Engineer: The target is a CBS domain protein from Halobacteria, with this sequence: MLVKEAMTERVVTCHANVSLRTAAGRMLRNDVGSVIVRDDETPVGMVTETDALRAGFAADVAFSEIPVSKVMNRPLVTITKDKTLRRATERMEEENIKKLPVVEDFDLVGVLTAHDVIEHYHDLRKEISTVTRPGATRPTESERFSFEDL

The starting design is a 73-residue minibinder: DDEDDEDDEEEDEEEDEGEEFENMRFTRRSLRRFLRRTLREAKRARHSGLLSPLARAEVKEEIRWIRLMLKYL

Co-folded model of the target and the binder:
Amino acid sequence: MLVKEAMTERVVTCHANVSLRTAAGRMLRNDVGSVIVRDDETPVGMVTETDALRAGFAADVAFSEIPVSKVMNRPLVTITKDKTLRRATERMEEENIKKLPVVEDFDLVGVLTAHDVIEHYHDLRKEISTVTRPGATRPTESERFSFEDL
Amino acid sequence: DDEDDEDDEEEDEEEDEGEEFENMRFTRRSLRRFLRRTLREAKRARHSGLLSPLARAEVKEEIRWIRLMLKYL
Repeated sequence: MLVKEAMTERVVTCHANVSLRTAAGRMLRNDVGSVIVRDDETPVGMVTETDALRAGFAADVAFSEIPVSKVMNRPLVTITKDKTLRRATERMEEENIKKLPVVEDFDLVGVLTAHDVIEHYHDLRKEISTVTRPGATRPTESERFSFEDL
Repeated sequence: DDEDDEDDEEEDEEEDEGEEFENMRFTRRSLRRFLRRTLREAKRARHSGLLSPLARAEVKEEIRWIRLMLKYL
């Protein structure tokens, strides 16, 4: 199982010169919990919703007065798309983070979260069970993960 | 120690990742339950005596990985 197979390919970014208000606005507008901060074309950091809340609470001023460069986590911890999901999970533990920007040749190509890893692992386990030995039951569709038949 | 990690469960809160998981297919509780069941199955397979040395090493690594996923869920 590789990072590229589970990552979300849509990456939301902002420039390092913007305010926290701009970064938070991009999170809200795009329904994402984090934004990658770039200095020109170079990814240099990341801001999450939790980082934004913590910074706003500590500073007690408008988000527009808080530079994103003062909030972002750096250095940016990344992984390449051809690494295994196990290695990615280990990197998340080593760095105590739940989100990894995915790069290829210094380009952002996606974001991998712990939730993405677990959902992909679940799908693979279900696929293997279907091929190698029919289980007693399987969840039907995605209506919700239900165990009524288990 | 491993098989005794599960509580009566509950919806433990933990750092909320916000809306990054647009249209989430699974709740955290259902994923945690799935991982704990899978962990128990992997432990049984490891102790079965039916695995080749390579397969046993793979199961041991998978057990470690499931524990990491549970920690960061």

How does it sit?

Analyst: Every structure and binding effect here is computed, not measured. The binder lays two helices against the target. From the first, L31, F34, L35 and T38 cover the target's helical stretch from H115 to R125. From the second, E62, W65, I66 and M69 surround target Y121, while L68, K71 and Y72 meet the area around target E93. Binder loop residues 24 to 26 reach target H115, E119, H122 and D123.

Engineer: That is our reference. D16I edits the binder's leading loop and R37G its first helix, where neither old residue holds a target contact. How does the pair alter the interaction?

Analyst: It leaves the predicted interaction essentially unaltered, and the reference stays. Neither new residue engages the target, which probably explains it. Binder E20 comes near the like-charged target E49, at no evident cost.

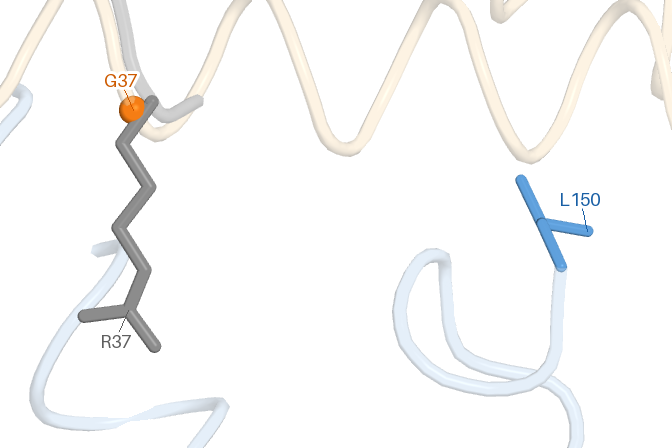
R37G near target L150, with the old side chain gray, the new one orange and target residues blue. These views use one predicted model apiece and draw its polar contacts as dashes; a bond that most other predictions lack is treated as absent in the text.

Engineer: Binder T38, in the first helix, rests against target Y121 and R125. Is T38K a gain-of-binding variant?

Analyst: No, it loses a great deal of predicted binding, and no reliable pose emerges. A long, positive lysine may be repelled by target R125.

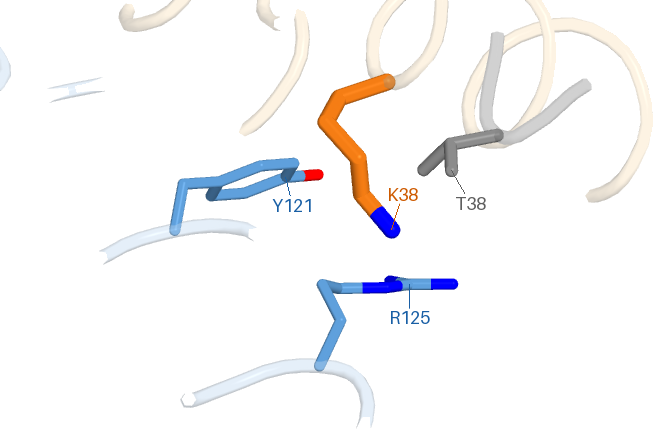
T38K overlaid on the reference pose, with target Y121 and R125.

Engineer: Binder E62, in the second helix, touches and hydrogen-bonds to target Y121 and forms a salt bridge with R125. Is the binder worse after E62P?

Analyst: Yes, it is predicted to bind far worse, with no dependable placement. Proline removes the carboxylate behind both polar contacts and may also distort the helix.

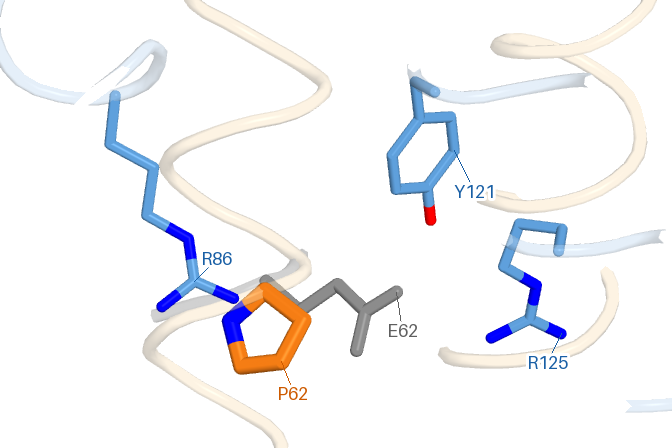
E62P overlaid on the reference pose, with target R86, Y121 and R125.

Engineer: Binder loop residue E15 has no lasting target contact. How does E15Y alter the interaction?

Analyst: The modelled interaction is about the same. The tyrosine finds no partner either. Binder L51 now touches target S142 and binder E20 nears target E49, with no apparent net effect.

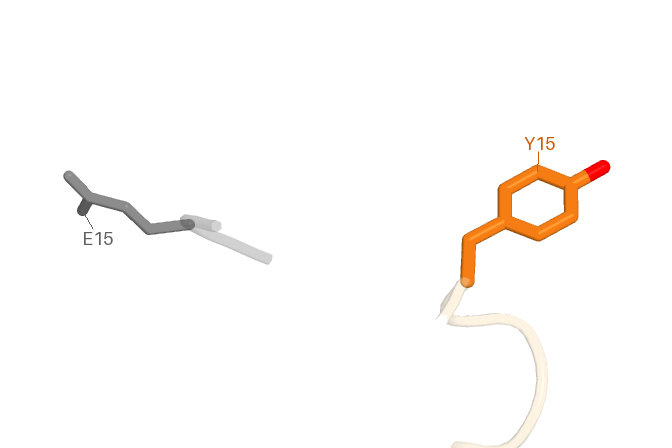
E15Y with the old binder overlaid on the new pose and no target residue close enough to draw.

Engineer: Back at binder E62, partner of target Y121 and R125, does E62D gain binding?

Analyst: No, predicted binding falls steeply and the pose is uncertain. Aspartate keeps the charge but is one carbon shorter, so reach probably matters, although its weaker preference for helices could contribute.

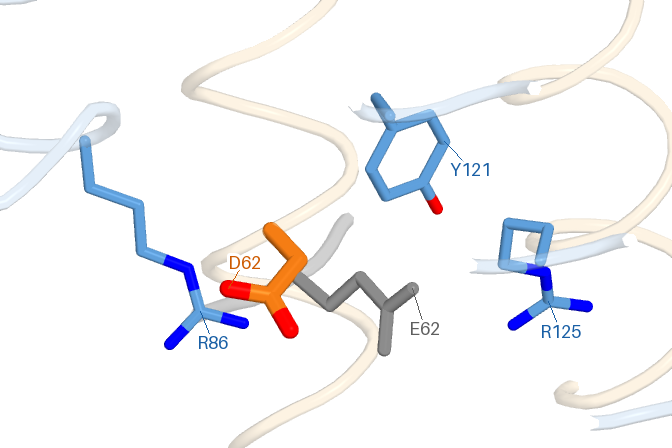
E62D overlaid on the reference pose, with target R86, Y121 and R125.

Engineer: E62R replaces the same glutamate, together with L68F, where the second-helix leucine touches target T89, E90 and E93. Is this binder worse than the reference?

Analyst: Yes, it is expected to bind far worse, and it cannot be placed reliably. Arginine might repel target R125, or phenylalanine might crowd its site, but the two effects cannot be separated.

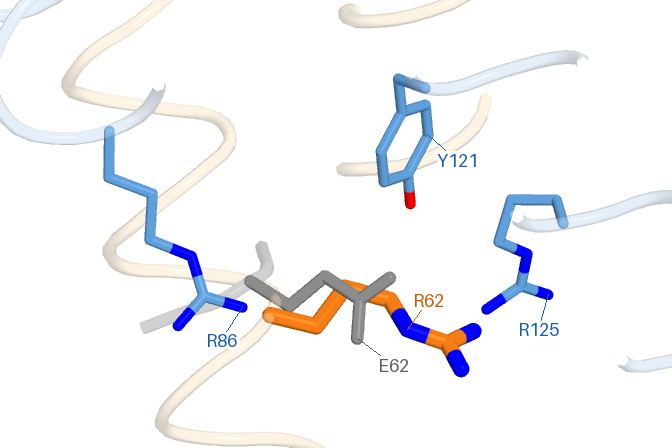
E62R overlaid on the reference pose, with target R86, Y121 and R125.

Engineer: Binder E19 lies in the leading loop, without a stable target contact. What does E19W do to the interaction?

Analyst: The predicted interaction is greatly diminished, with no trustworthy pose. The contacts do not explain this loss.

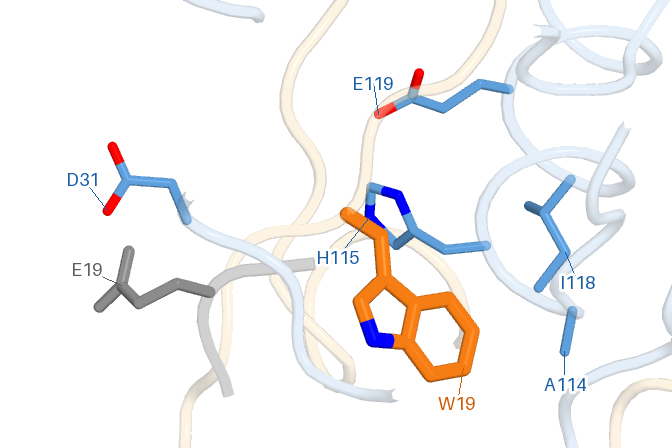
E19W overlaid on the reference pose, with target D31, A114, H115, I118 and E119.

Engineer: Binder W65, in the second helix, contacts target M1, L85, R86, T89 and Y121, and hydrogen-bonds to T89. Should W65M count as a gain?

Analyst: No, it loses predicted binding, and its placement is uncertain. Methionine is hydrophobic too, but it lacks the indole's hydrogen-bond donor and probably cannot cover so broad a surface.

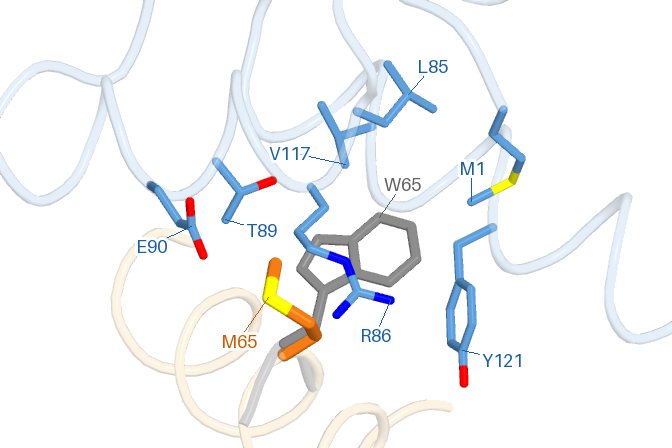
W65M with target M1, L85, R86, T89 and Y121.

Engineer: Binder Y72 ends the second helix, against target M92 and E93. Does Y72K make a worse binder?

Analyst: Yes, far worse in the prediction, with no convincing pose. Although lysine could in principle pair with target E93, the site seems to need a hydrophobic group against M92.

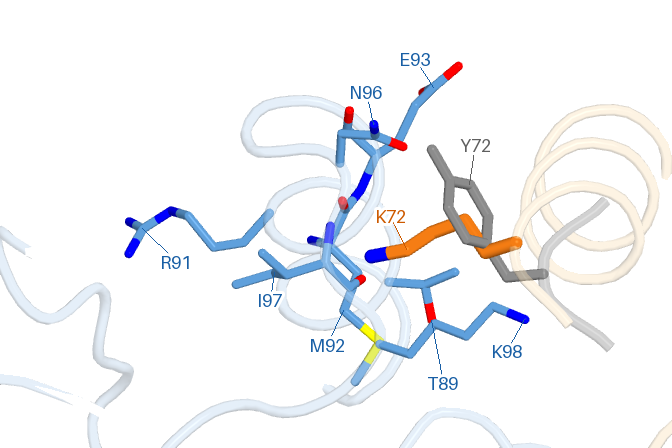
Y72K overlaid on the reference pose, with target residues including M92, E93 and K98.

Engineer: Binder E61, in the second helix, only grazes target R86. How does E61D alter the interaction?

Analyst: The computed interaction is practically unaltered, so the start remains the reference. Aspartate grazes the same arginine. The shortening that is costly at binder position 62 is tolerated here, presumably because this contact is marginal.

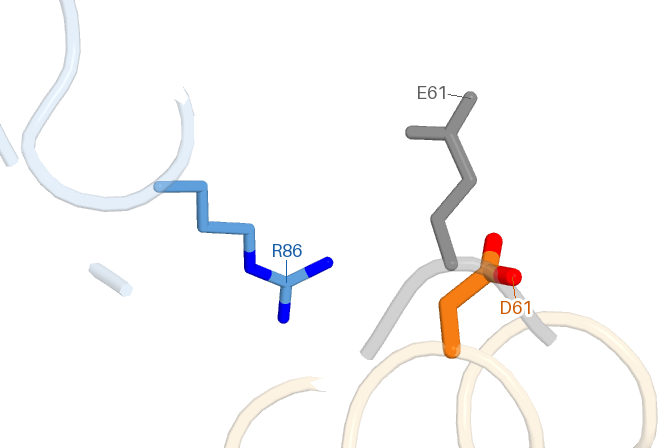
E61D beside target R86.

Engineer: In the binder's loop, M24 touches target H115, and F26 lies against target E119 and H122. Is M24G with F26L a gain-of-binding variant?

Analyst: Yes, the predicted gain is large, and this becomes the reference. The pose shifts and G24 makes no lasting contact. L26 still lies against target E119 and H122, and adds backbone hydrogen bonds to H115 and E119. Binder R25 trades its salt bridge with target D123 for one with D116, and now touches and hydrogen-bonds to H115. A flexible glycine and a smaller hydrophobic side chain may let the loop settle closer, but neither edit can be credited alone.

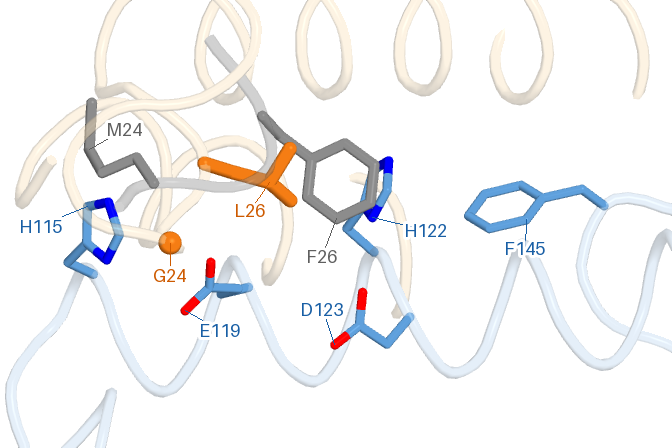
M24G and F26L with target H115, E119, H122, D123 and F145.

Engineer: Binder L26 now has both those backbone bonds and packing against target E119 and H122. Is the binder worse after L26G?

Analyst: Yes, it is predicted to bind far worse. The backbone bonds survive but the packing disappears, and new contacts from binder V59 and E62 to target F147 do not compensate. The side chain itself appears important, perhaps also for steadying the loop.

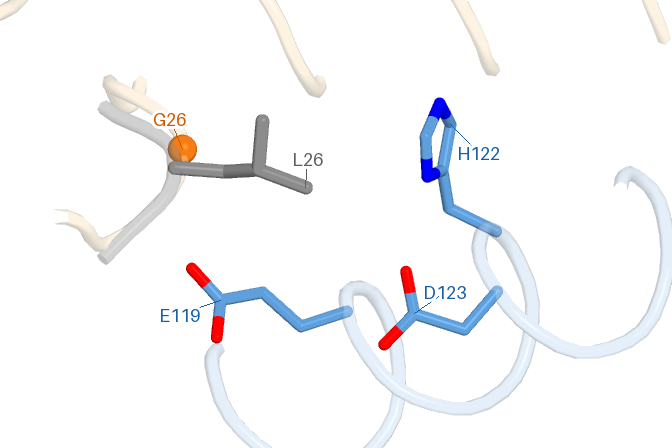
L26G with target E119, H122 and D123.

Engineer: In this reference, binder Y72 touches target M92, E93, N96 and I97, and hydrogen-bonds to N96. How does Y72L alter the interaction?

Analyst: The predicted interaction is enhanced, and Y72L joins the reference. Leucine sits against target T89 and M92 and makes a backbone hydrogen bond to K98, while binder K71 gains packing against target E93. Given the loss with lysine, the site probably favors hydrophobic groups, with compact leucine fitting better than tyrosine.

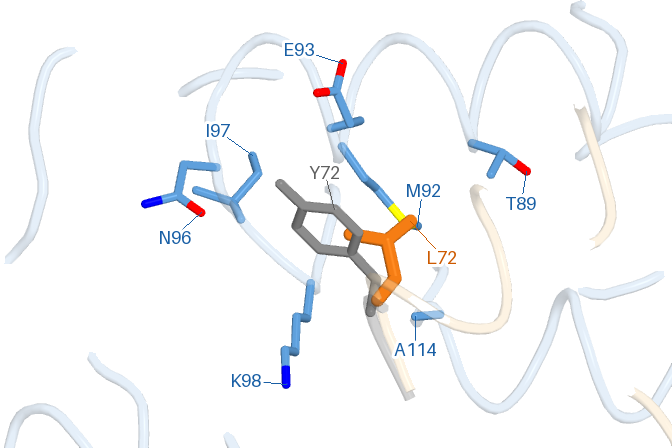
Y72L with target residues including T89, M92, E93, N96 and K98.

Engineer: Binder T38 now touches only target R125. Does T38E gain binding?

Analyst: No, the predicted effect is neutral, and the edit is not kept. Glutamate forms a salt bridge with target R125, but binder I66 loses contact with target Y121, possibly offsetting it. Lysine's loss here, though on the earlier reference, fits a site that tolerates negative charge better than positive.

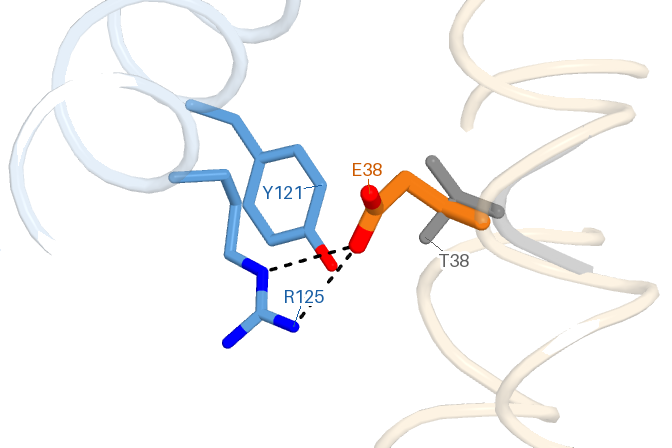
T38E with target Y121 and R125.

Engineer: Binder E41, in the first helix, now just brushes target R125, while binder L68 touches target T89 and E93. Is the binder worse with E41R and L68I?

Analyst: No, it is expected to bind about the same, and the reference stays. I68 keeps leucine's partners, R41 reaches target L150, and binder L72 adds target A114. However, binder I66 and K71 lose their packing against target Y121 and E93, respectively, so the changes may cancel.

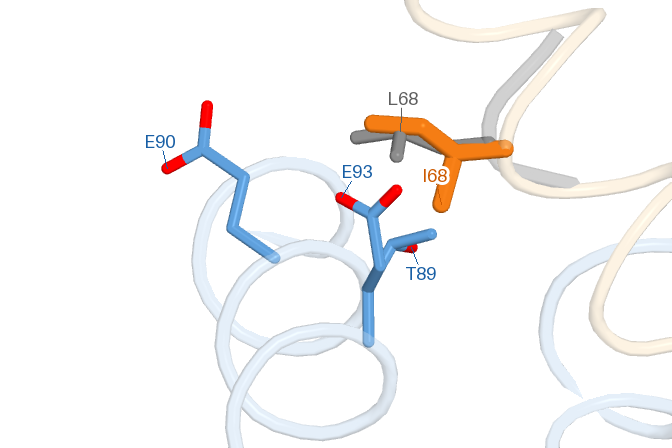
L68I with target T89, E90 and E93.

Engineer: Binder R28, in the first helix, makes only glancing contact with target H115. What does R28N do to the interaction?

Analyst: It leaves the modelled interaction much as it is. Asparagine's contact is just as faint, suggesting that this position contributes little.

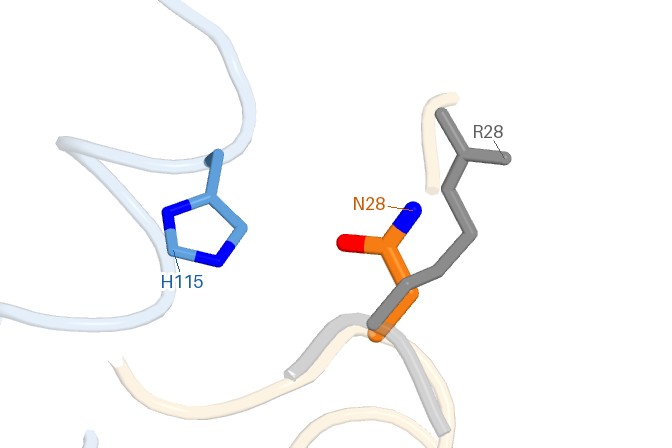
R28N beside target H115.

Engineer: In the second helix, binder E61 skims target R86, and binder M69 presses against target I118 and Y121. Is E61P with M69E a gain-of-binding variant?

Analyst: No, predicted binding drops sharply, leaving no reliable pose. Proline may disrupt the helix, and glutamate would put a charge against a hydrophobic patch. Either or both could be responsible.

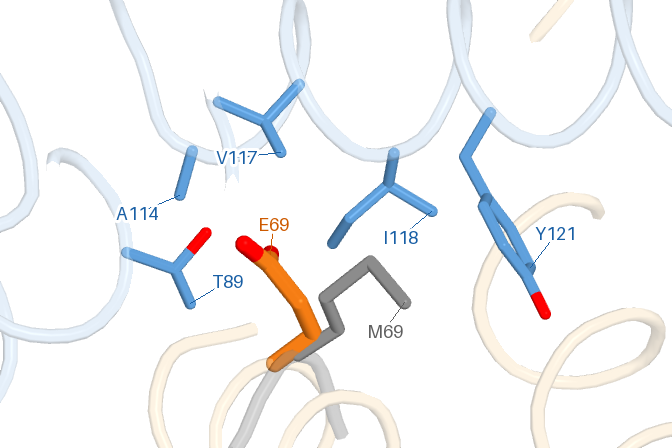
M69E overlaid on the reference pose, with target residues including V117, I118 and Y121.

Engineer: Take binder E41 again, at the fringe of target R125. Is the binder worse after E41Y?

Analyst: No, predicted binding is about the same, and the edit is not kept. Tyrosine meets target F147 and E148, and binder A42 also reaches F147, while binder T38 loses target R125. Contacts with the target's tail seem to bring little net benefit.

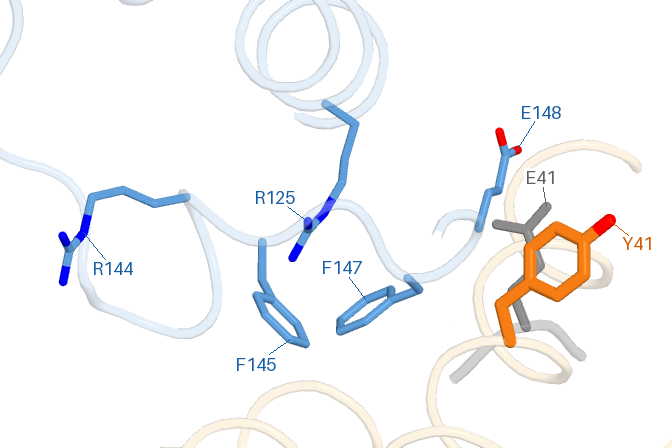
E41Y with target R125, R144, F145, F147 and E148.

Engineer: Binder A45, in the first helix, has no regular target contact, and the terminal L73 touches target I118. How do A45M and L73W alter the interaction?

Analyst: The predicted interaction is diminished. M45 finds no partner, while W73 spreads over target A114, H115 and I118. Binder L72 gains target E93, but binder R25 loses its packing against target E119. The bulky tryptophan may disturb the neighboring loop, though its effect cannot be separated from that of A45M.

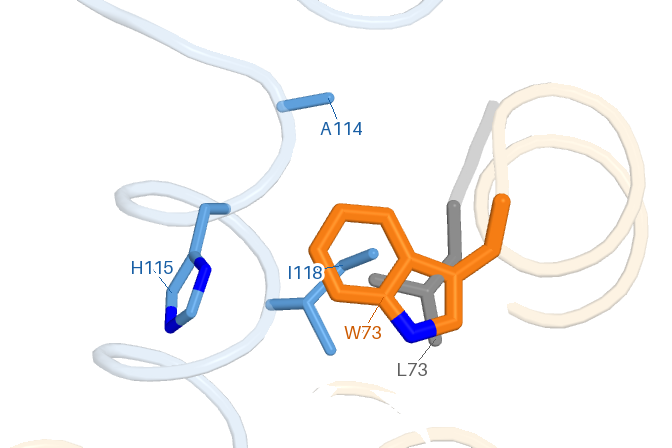
L73W with target A114, H115 and I118.

Engineer: Which design comes out best overall?

Analyst: The one carrying M24G, F26L and Y72L, which is predicted to bind far better than the start and has a confidently modelled interface. Its sequence is: DDEDDEDDEEEDEEEDEGEEFENGRLTRRSLRRFLRRTLREAKRARHSGLLSPLARAEVKEEIRWIRLMLKLL

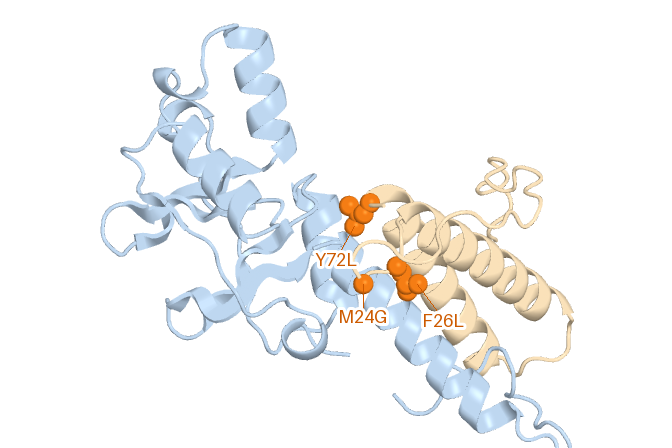
The final complex, with the target pale blue, the binder pale orange and side chains that differ from the start as orange spheres.

Engineer: What does this target want from a binder?

Analyst: The predictions favor hydrophobic cover over target I118 and Y121, supplied by binder L31, F34, L35, I66, M69 and L73. They favor a broad, hydrogen-bonding tryptophan at binder position 65, and glutamate at 62, long enough to bond to target Y121 and, in the final pose, pair with R86. Binder position 72 does best with a compact hydrophobic leucine against target T89 and M92. In the binder's loop, they favor G24 together with L26, with R25 engaging target H115, D116 and E119.

They disfavor lysine at binder positions 38 and 72, a shorter acid or proline at 62, methionine at 65, glycine at 26 and tryptophan at 19. E62R with L68F, E61P with M69E, and A45M with L73W are disfavored as pairs. Extra contacts at the edge, such as those from binder position 41 to the target's tail, bring no clear predicted gain.